The binder covers one face of a set of beta strands, together with an adjoining loop, on a Por secretion system C-terminal sorting domain-containing protein from Epilithonimonas. This surface mixes greasy side chains with charged groups and exposed backbone. Because the structures here are modeled, read every effect on binding as a prediction rather than a measurement.

Target sequence: MVTLAADNSGKNGILIYKDNENFIVKSENNLDEVSVYDTVGRLIYISKNAKKEVLINKNNLPEGMYIIKAISRNTTITKKVLK

Starting binder, a 94-residue miniprotein: DEEEEEEDDDFEFEDDSDEAIFQDMLKNRARVVLRSRLKKRGAKNIKARVKRLARRIVRFFKKNLDPVIGDSERFEKLFESLDSYIDKVLAKLD

Modelled complex:
Amino acid sequence: MVTLAADNSGKNGILIYKDNENFIVKSENNLDEVSVYDTVGRLIYISKNAKKEVLINKNNLPEGMYIIKAISRNTTITKKVLK
Amino acid sequence: DEEEEEEDDDFEFEDDSDEAIFQDMLKNRARVVLRSRLKKRGAKNIKARVKRLARRIVRFFKKNLDPVIGDSERFEKLFESLDSYIDKVLAKLD
Repeated sequence: MVTLAADNSGKNGILIYKDNENFIVKSENNLDEVSVYDTVGRLIYISKNAKKEVLINKNNLPEGMYIIKAISRNTTITKKVLK
Repeated sequence: DEEEEEEDDDFEFEDDSDEAIFQDMLKNRARVVLRSRLKKRGAKNIKARVKRLARRIVRFFKKNLDPVIGDSERFEKLFESLDSYIDKVLAKLD
């Protein structure tokens, strides 16, 4: 049972966090979309594979702020994440 | 001259709204694209022009931003529309 503090929406049991190699999105329901953008809206990564866990390798990304958007069951959650 | 600092990005803007996050993203992208396009055209006063035009472009797009954020097909096309609108705006300038 994993609980992560605060996203903007907070309703679908969606967890967004990171480890040394990846941004990580987990959900109890299928993730209809997970996307990562830089601060100027360039799409860095997108997955529409309806998984409950998405790992996004960040090793090749520059240091900085990224925006992760996750969509599940009509709920959209957005979080700013530092690399 | 443009007073875009009124966007309130320092003290409370992001925690309450997905829309605020994406408005900043639109602003940043508009500034990057405008700067690149104006440099290629040999324009003068690029910094001031970028600030003025970016504000106009963001104002145009933010009116309908909220219903687009949750619609993945429309969101993907948002930035194509932004770039296209920038080109149209610049084509009307001298």

From helix 2 of the binder, Ile21, Phe22 and Met25 gather around target Ile67, while Asn28 and Arg29 meet the target loop at Val40. From helix 4, Ser72 hydrogen-bonds to target Glu33, and Phe75 rests on target Tyr37. Each mutant is built from and compared with the parent sequence, meaning the best design so far.

## Mutant 1

Swapping Glu14 to Asp, Asp18 to Ser and Gly70 to Asn leaves computed binding about level. In helix 2, Ser18 hydrogen-bonds to target Thr78, which the aspartate only leaned on. In the binder's loops, Asn70 gains a hydrogen bond to target Thr76, and position 14 stays free. Exposed hydrogen bonds may gain little because they replace bonds to water. The parent sequence stays.

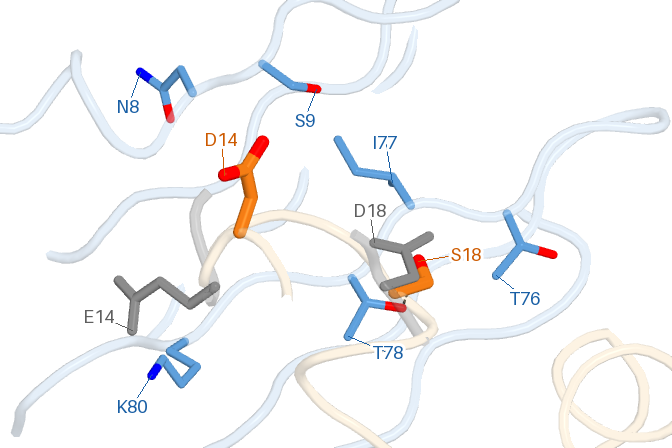
Asp18 to Ser and Glu14 to Asp, with old side chains in gray, new ones in orange, and target residues including Thr78 and Lys80 in blue. The close-ups each come from a single predicted structure, whose polar contacts are dashed; a bond that most other predictions lack is treated as absent in the text.

## Mutant 2

With Glu14 to Thr, Arg29 to Val and Glu76 to Pro, computed binding goes down sharply. No reliable pose emerges. Of the replaced residues, only Arg29 had a steady partner, target Val40. Losing that contact could hurt, as could a proline disrupting helix 4.

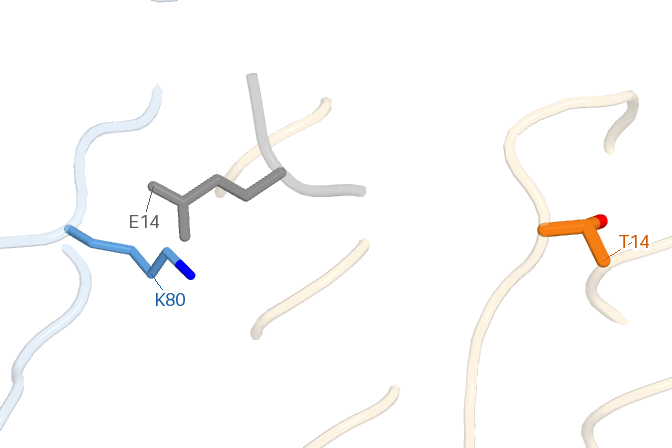
Glu14 to Thr near target Lys80, overlaid on the parent's pose.

## Mutant 3

Phe22 to Leu, Arg29 to Thr and Ser72 to His send computed binding far down. The binder cannot be placed with confidence, so the old contacts are the only guide: Phe22 against target Ile67 and Thr78, Arg29 against target Val40, and Ser72 bonded to target Glu33. Disturbing any of them could be responsible.

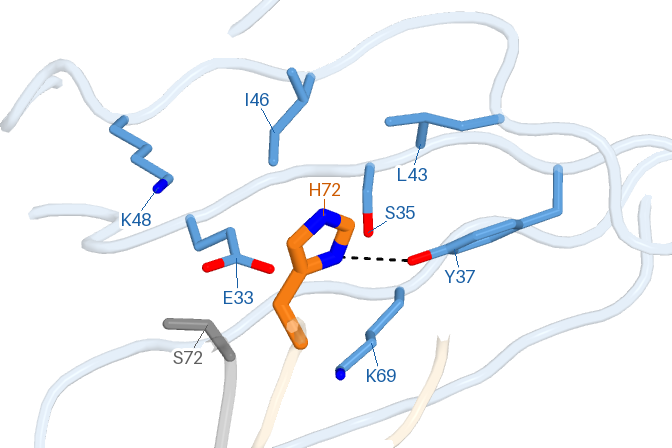
Ser72 to His among target Glu33, Tyr37 and Lys69.

## Mutant 4

After Glu14 to Asp, Gly70 to Val and Phe75 to Tyr, computed binding hardly moves. Tyr75 keeps an aromatic ring on target Tyr37 and also reaches target Lys69, while Val70 only grazes the surface and Asp14 stays free. The pose shifts, adding a backbone hydrogen bond from Ser72 to target Glu33 but costing Phe22 and Met25 some packing. These effects may cancel, and the swaps are dropped.

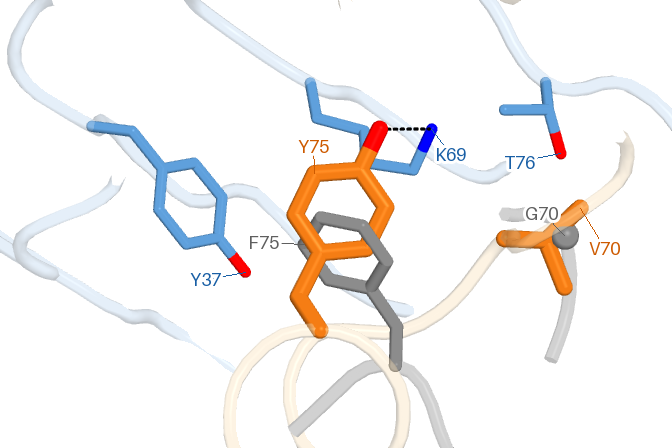
Phe75 to Tyr and Gly70 to Val beside target Tyr37, Lys69 and Thr76.

## Mutant 5

This mutant combines Ile21 to Tyr, Met25 to Phe and Ser72 to Leu, and computed binding goes down steeply. There is no dependable pose. In the parent, Ile21 and Met25 both lie against target Ile67, where rigid rings may be too bulky. Leucine also lacks the hydroxyl that Ser72 offers target Glu33.

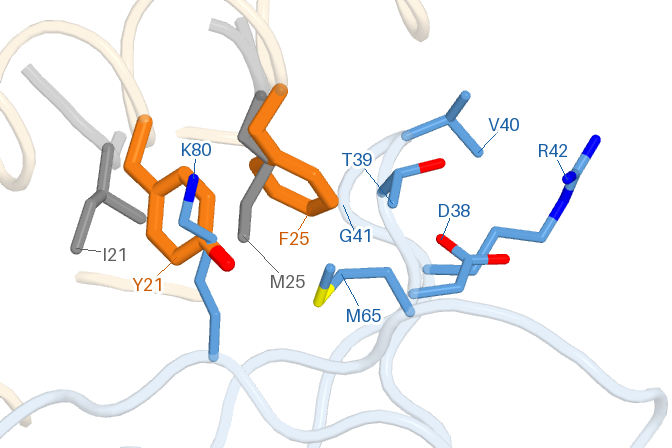
Met25 to Phe and Ile21 to Tyr on the parent's pose, near target Val40, Gly41, Met65 and Lys80.

## Mutant 6

Asp18 to Thr is the only swap, and computed binding goes up. Either residue lies against target Thr78, but the pose shifts and binder Phe22 now meets target Lys69. Serine here, alongside other swaps in mutant 1, brought no gain, so threonine's extra methyl group may matter more than removal of the charge. This becomes the parent sequence.

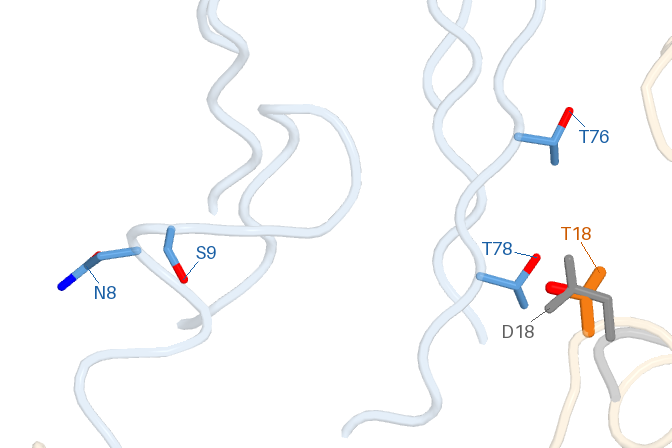
Asp18 to Thr next to target Thr76 and Thr78.

## Mutant 7

Together, Phe11 to Tyr, Ser72 to Thr and Glu76 to Gln move computed binding up. Thr72 keeps the hydrogen bonds that serine now makes to target Glu33 and Lys69. Nearby in helix 4, Gln76 only brushes the target, and Tyr11 in helix 1 has no lasting contact. These nearly unchanged contacts do not explain the gain. All three swaps carry forward.

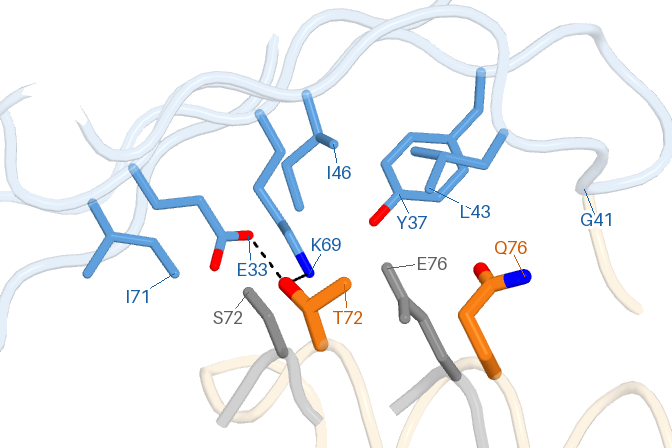
Ser72 to Thr and Glu76 to Gln with target Glu33, Tyr37, Leu43 and Lys69.

## Mutant 8

The swaps are Ala20 to Gly, Asp24 to Gln and Phe79 to Met, and computed binding goes up by a large margin. Positions 20 and 24 in helix 2 have no steady partner before or after, and Met79 in helix 4 touches target Gly41 less than phenylalanine did.

The binder shifts, however, and Phe13 in one of its loops settles onto target Thr39, Met65 and Ile67, while Phe22 and Met25 give up some packing. Burying that ring on a mostly hydrophobic patch plausibly supplies the gain, though no single swap can be credited. All three enter the parent sequence.

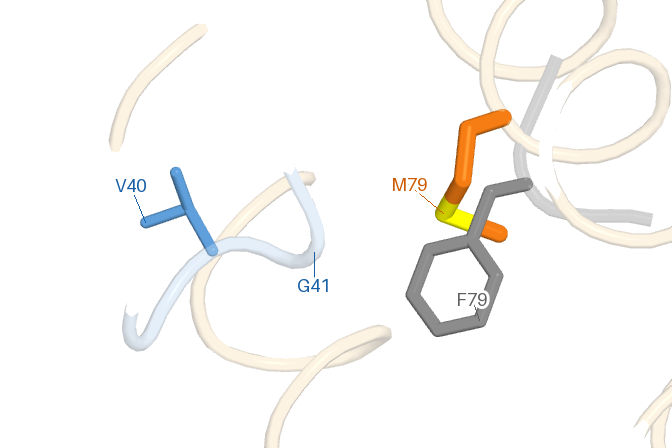
Phe79 to Met beside target Val40 and Gly41.

## Mutant 9

Changing Val68 to Ser makes little difference to computed binding. This helix 3 position has no stable target contact with either side chain. Binder Phe22 slips off target Tyr37 at no evident cost, and the parent keeps valine.

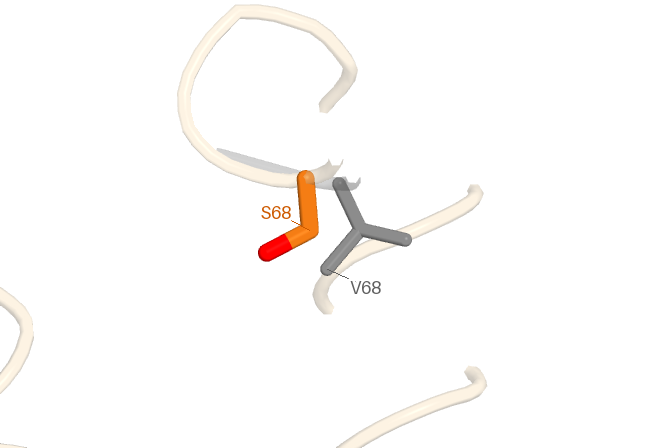
Val68 to Ser, with no target residue near enough to draw.

## Mutant 10

With Phe13 to Tyr, Asp16 to Ala and Arg29 to Pro, computed binding goes a long way down. No trustworthy pose remains, and each swap is a suspect. Tyrosine adds a polar hydroxyl to the ring lying on target Met65 and Ile67. Alanine cannot form the salt bridge from loop residue Asp16 to target Lys80. Proline removes arginine's reach toward target Val40 and may kink helix 2.

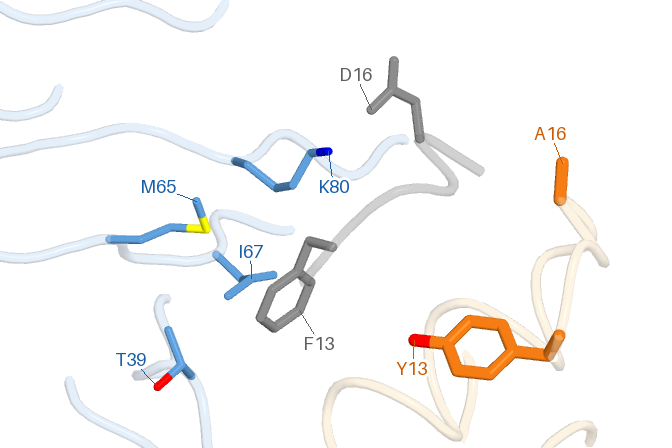
Phe13 to Tyr and Asp16 to Ala on the parent's pose, with target Thr39, Met65, Ile67 and Lys80.

## Mutant 11

On its own, Arg29 to Ser drives computed binding sharply down. The model finds no convincing placement. In the parent, the arginine lies along target Val40 and hydrogen-bonds to its backbone. Serine is probably too short to cover the target loop in the same way.

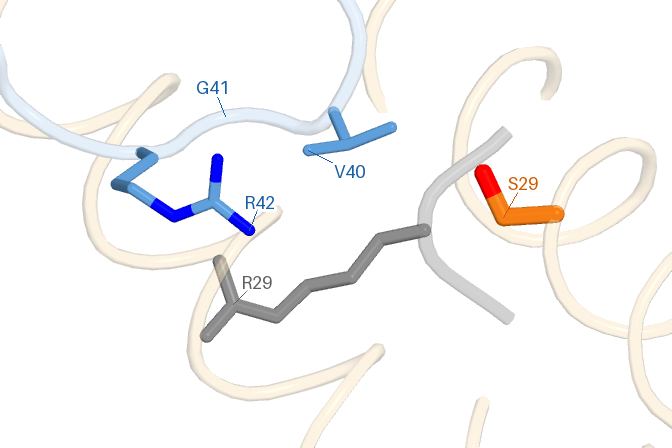
Arg29 to Ser overlaid on the parent's pose, by target Val40, Gly41 and Arg42.

## Mutant 12

For Leu82 to Val, computed binding holds roughly steady. Neither residue engages the target from this spot in helix 4. Binder Arg29 loses its hydrogen bond to the backbone of target Val40, which suggests that this bond alone does not account for arginine's value. The swap is not kept.

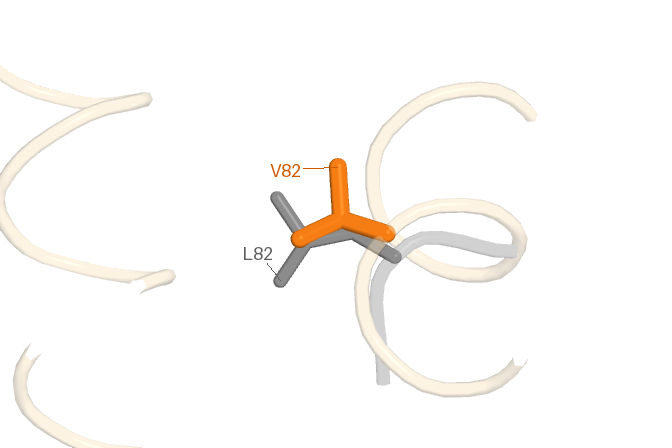
Leu82 to Val, with no target residue in drawing range.

## Mutant 13

Ile21 to Leu, Ile69 to Trp and Thr72 to Met take computed binding down heavily. Leu21 retains the old packing, and Trp69 in helix 3 keeps its backbone hydrogen bond to target Lys69. Met72 still touches target Leu43 and Ile46, but without a hydroxyl it loses the hydrogen bonds to target Glu33, Tyr37 and Lys69. That is a likely cause, although binder Arg29 and Val32 also lose contacts with target Val40.

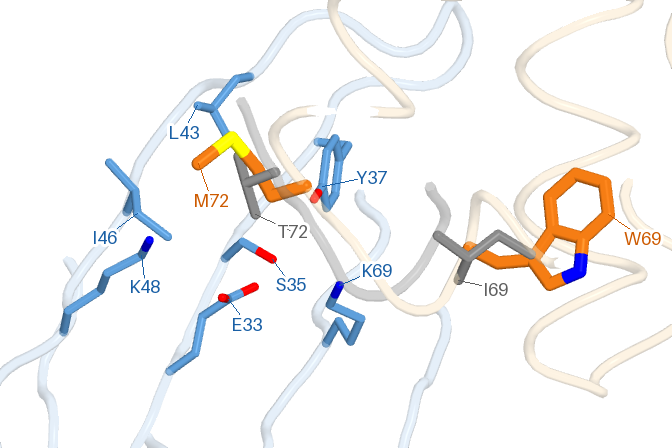
Thr72 to Met and Ile69 to Trp amid target Glu33, Tyr37, Leu43, Ile46 and Lys69.

## Mutant 14

When Asp15 to Glu, Arg29 to Ser and Gly70 to Ala come together, computed binding goes down. Loop positions 15 and 70 only skim the target in either form. Ser29 touches target Val40 without bonding to its backbone, and binder Val32 and Gln76 lose contacts with the same loop. Why the drop is milder than with Arg29 to Ser alone is unclear.

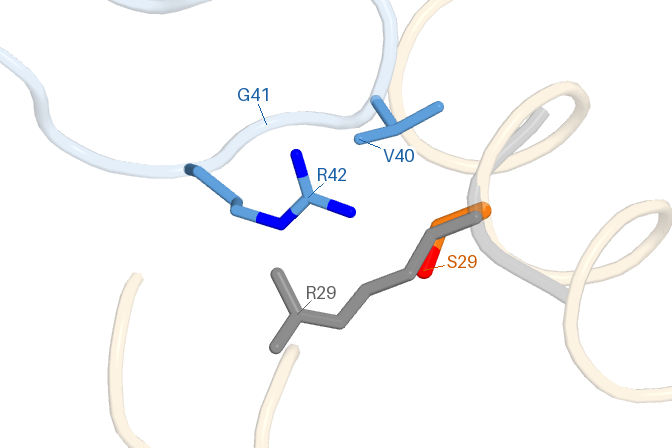
Arg29 to Ser facing target Val40, Gly41 and Arg42.

## Mutant 15

Here the swaps are Phe22 to Gln, Ile69 to Leu and Gln76 to Arg, and computed binding goes down greatly. Gln22 gives up the ring's packing against target Tyr37 and Lys69. Arg76 loses the hydrogen bond that glutamine makes in this parent to the backbone of target Gly41, and the binder's hold on target Val40 and Leu43 loosens. Leu69 gains contact with target Tyr37, apparently too little to compensate.

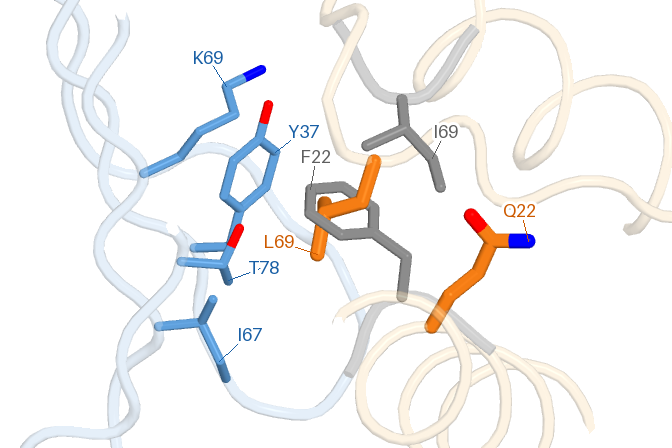
Ile69 to Leu and Phe22 to Gln near target Tyr37, Ile67 and Lys69.

## Mutant 16

Asp71 to Asn leaves computed binding essentially unchanged. Both versions of this loop residue make only glancing contact with target Lys69, so the negative charge seems to contribute little. The parent sequence stands.

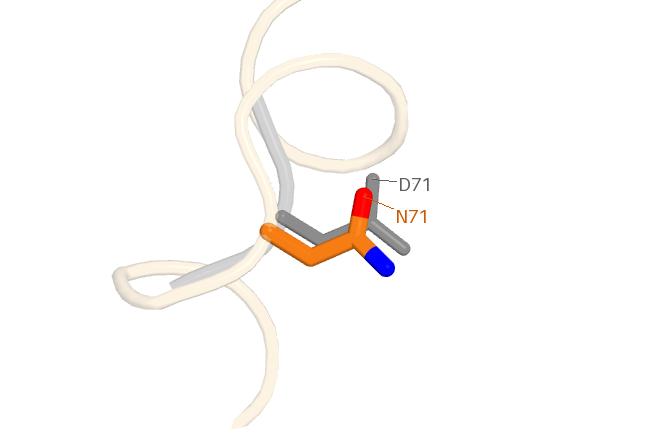
Asp71 to Asn, with no target residue close enough to show.

## Mutant 17

Following Ile21 to Asp, Met25 to Lys and Asn28 to Thr, computed binding goes far down. The binder's placement becomes uncertain. Charges at 21 and 25 would face target Ile67, where shedding their water is probably costly. Threonine may also miss the hydrogen bond from Asn28 to the backbone of target Thr39.

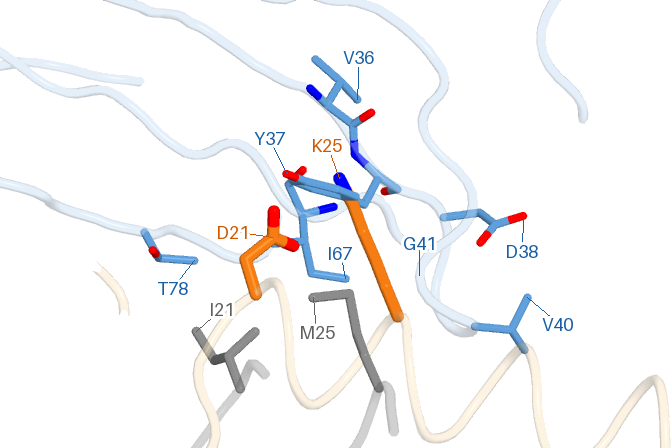
Met25 to Lys and Ile21 to Asp on the parent's pose, near target Tyr37, Gly41, Ile67 and Thr78.

## Mutant 18

Swap Ile21 to Val, Met25 to Leu and Ile69 to Leu, and computed binding goes down steeply. The shorter Val21 no longer reaches target Thr78, and the branched Leu25 trades target Tyr37 for Thr39. Leu69 keeps its backbone bond, but binder Arg29 and Gln76 lose their hydrogen bonds to the target loop. Since all three positions stay hydrophobic, shape appears to matter too.

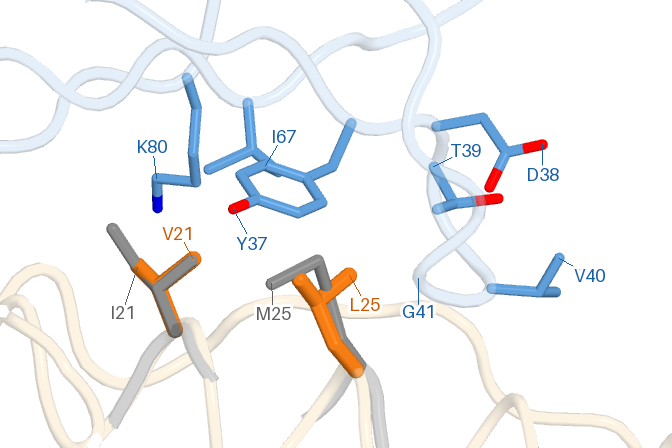
Met25 to Leu and Ile21 to Val with target Tyr37, Thr39, Ile67 and Lys80.

## Mutant 19

With Asn45 to Gly, computed binding stays about where it was. This binder loop position has no regular contact with the target either way, and the swap is left out.

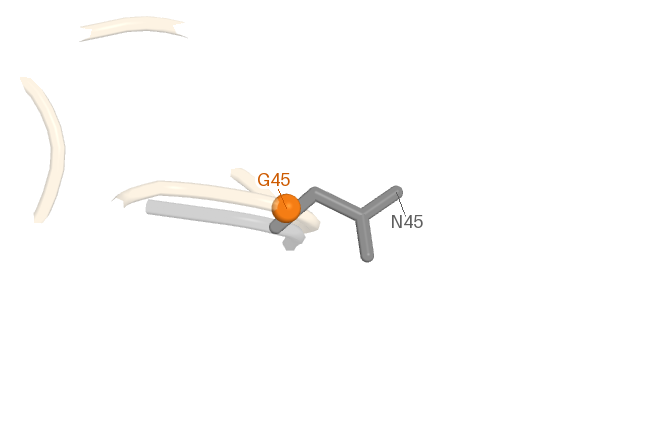
Asn45 to Gly, with no target residue near enough to appear.

## The best design and what the target wants

The best design overall is mutant 8: DEEEEEEDDDYEFEDDSTEGIFQQMLKNRARVVLRSRLKKRGAKNIKARVKRLARRIVRFFKKNLDPVIGDTERFQKLMESLDSYIDKVLAKLD

It carries Phe11 to Tyr, Asp18 to Thr, Ala20 to Gly, Asp24 to Gln, Ser72 to Thr, Glu76 to Gln and Phe79 to Met. Its computed binding is far above that of the start, and its interface is modeled with confidence.

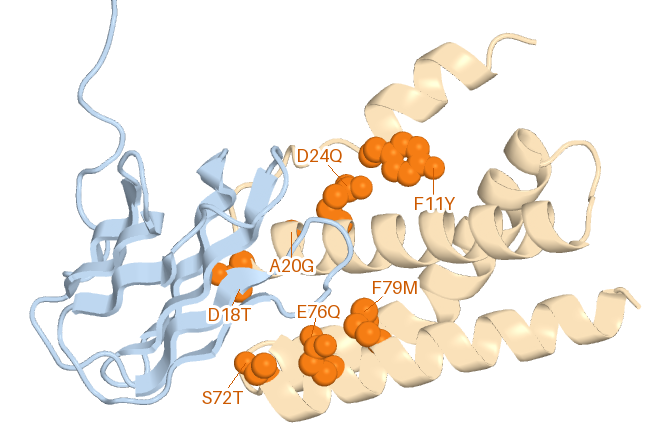
The whole final complex, with the target in pale blue, the binder in pale orange, and side chains that differ from the start as orange spheres.

The predictions favor a closely fitted hydrophobic center, with binder Phe13, Ile21 and Met25 around target Ile67, and the rings of Phe22 and Phe75 on target Tyr37. At its edges they favor small hydroxyl side chains: Thr18 on target Thr78, and Thr72 bonded to target Glu33, Tyr37 and Lys69. Acidic Asp16 pairs with target Lys80. Along the target loop from Thr39 to Gly41, the favored design offers hydrogen bond donors to the backbone through Asn28, Gln76 and the long Arg29, while Val32 adds packing. Single swaps support Thr18 and Arg29 directly, whereas the other preferences are inferred from contacts and combined swaps.

The predictions argue against shortening Arg29 and, less directly, against charged, bulkier or reshaped side chains at binder positions 21 and 25, losing the ring at 22 or the hydroxyl at 72, and placing proline in the contacting helices.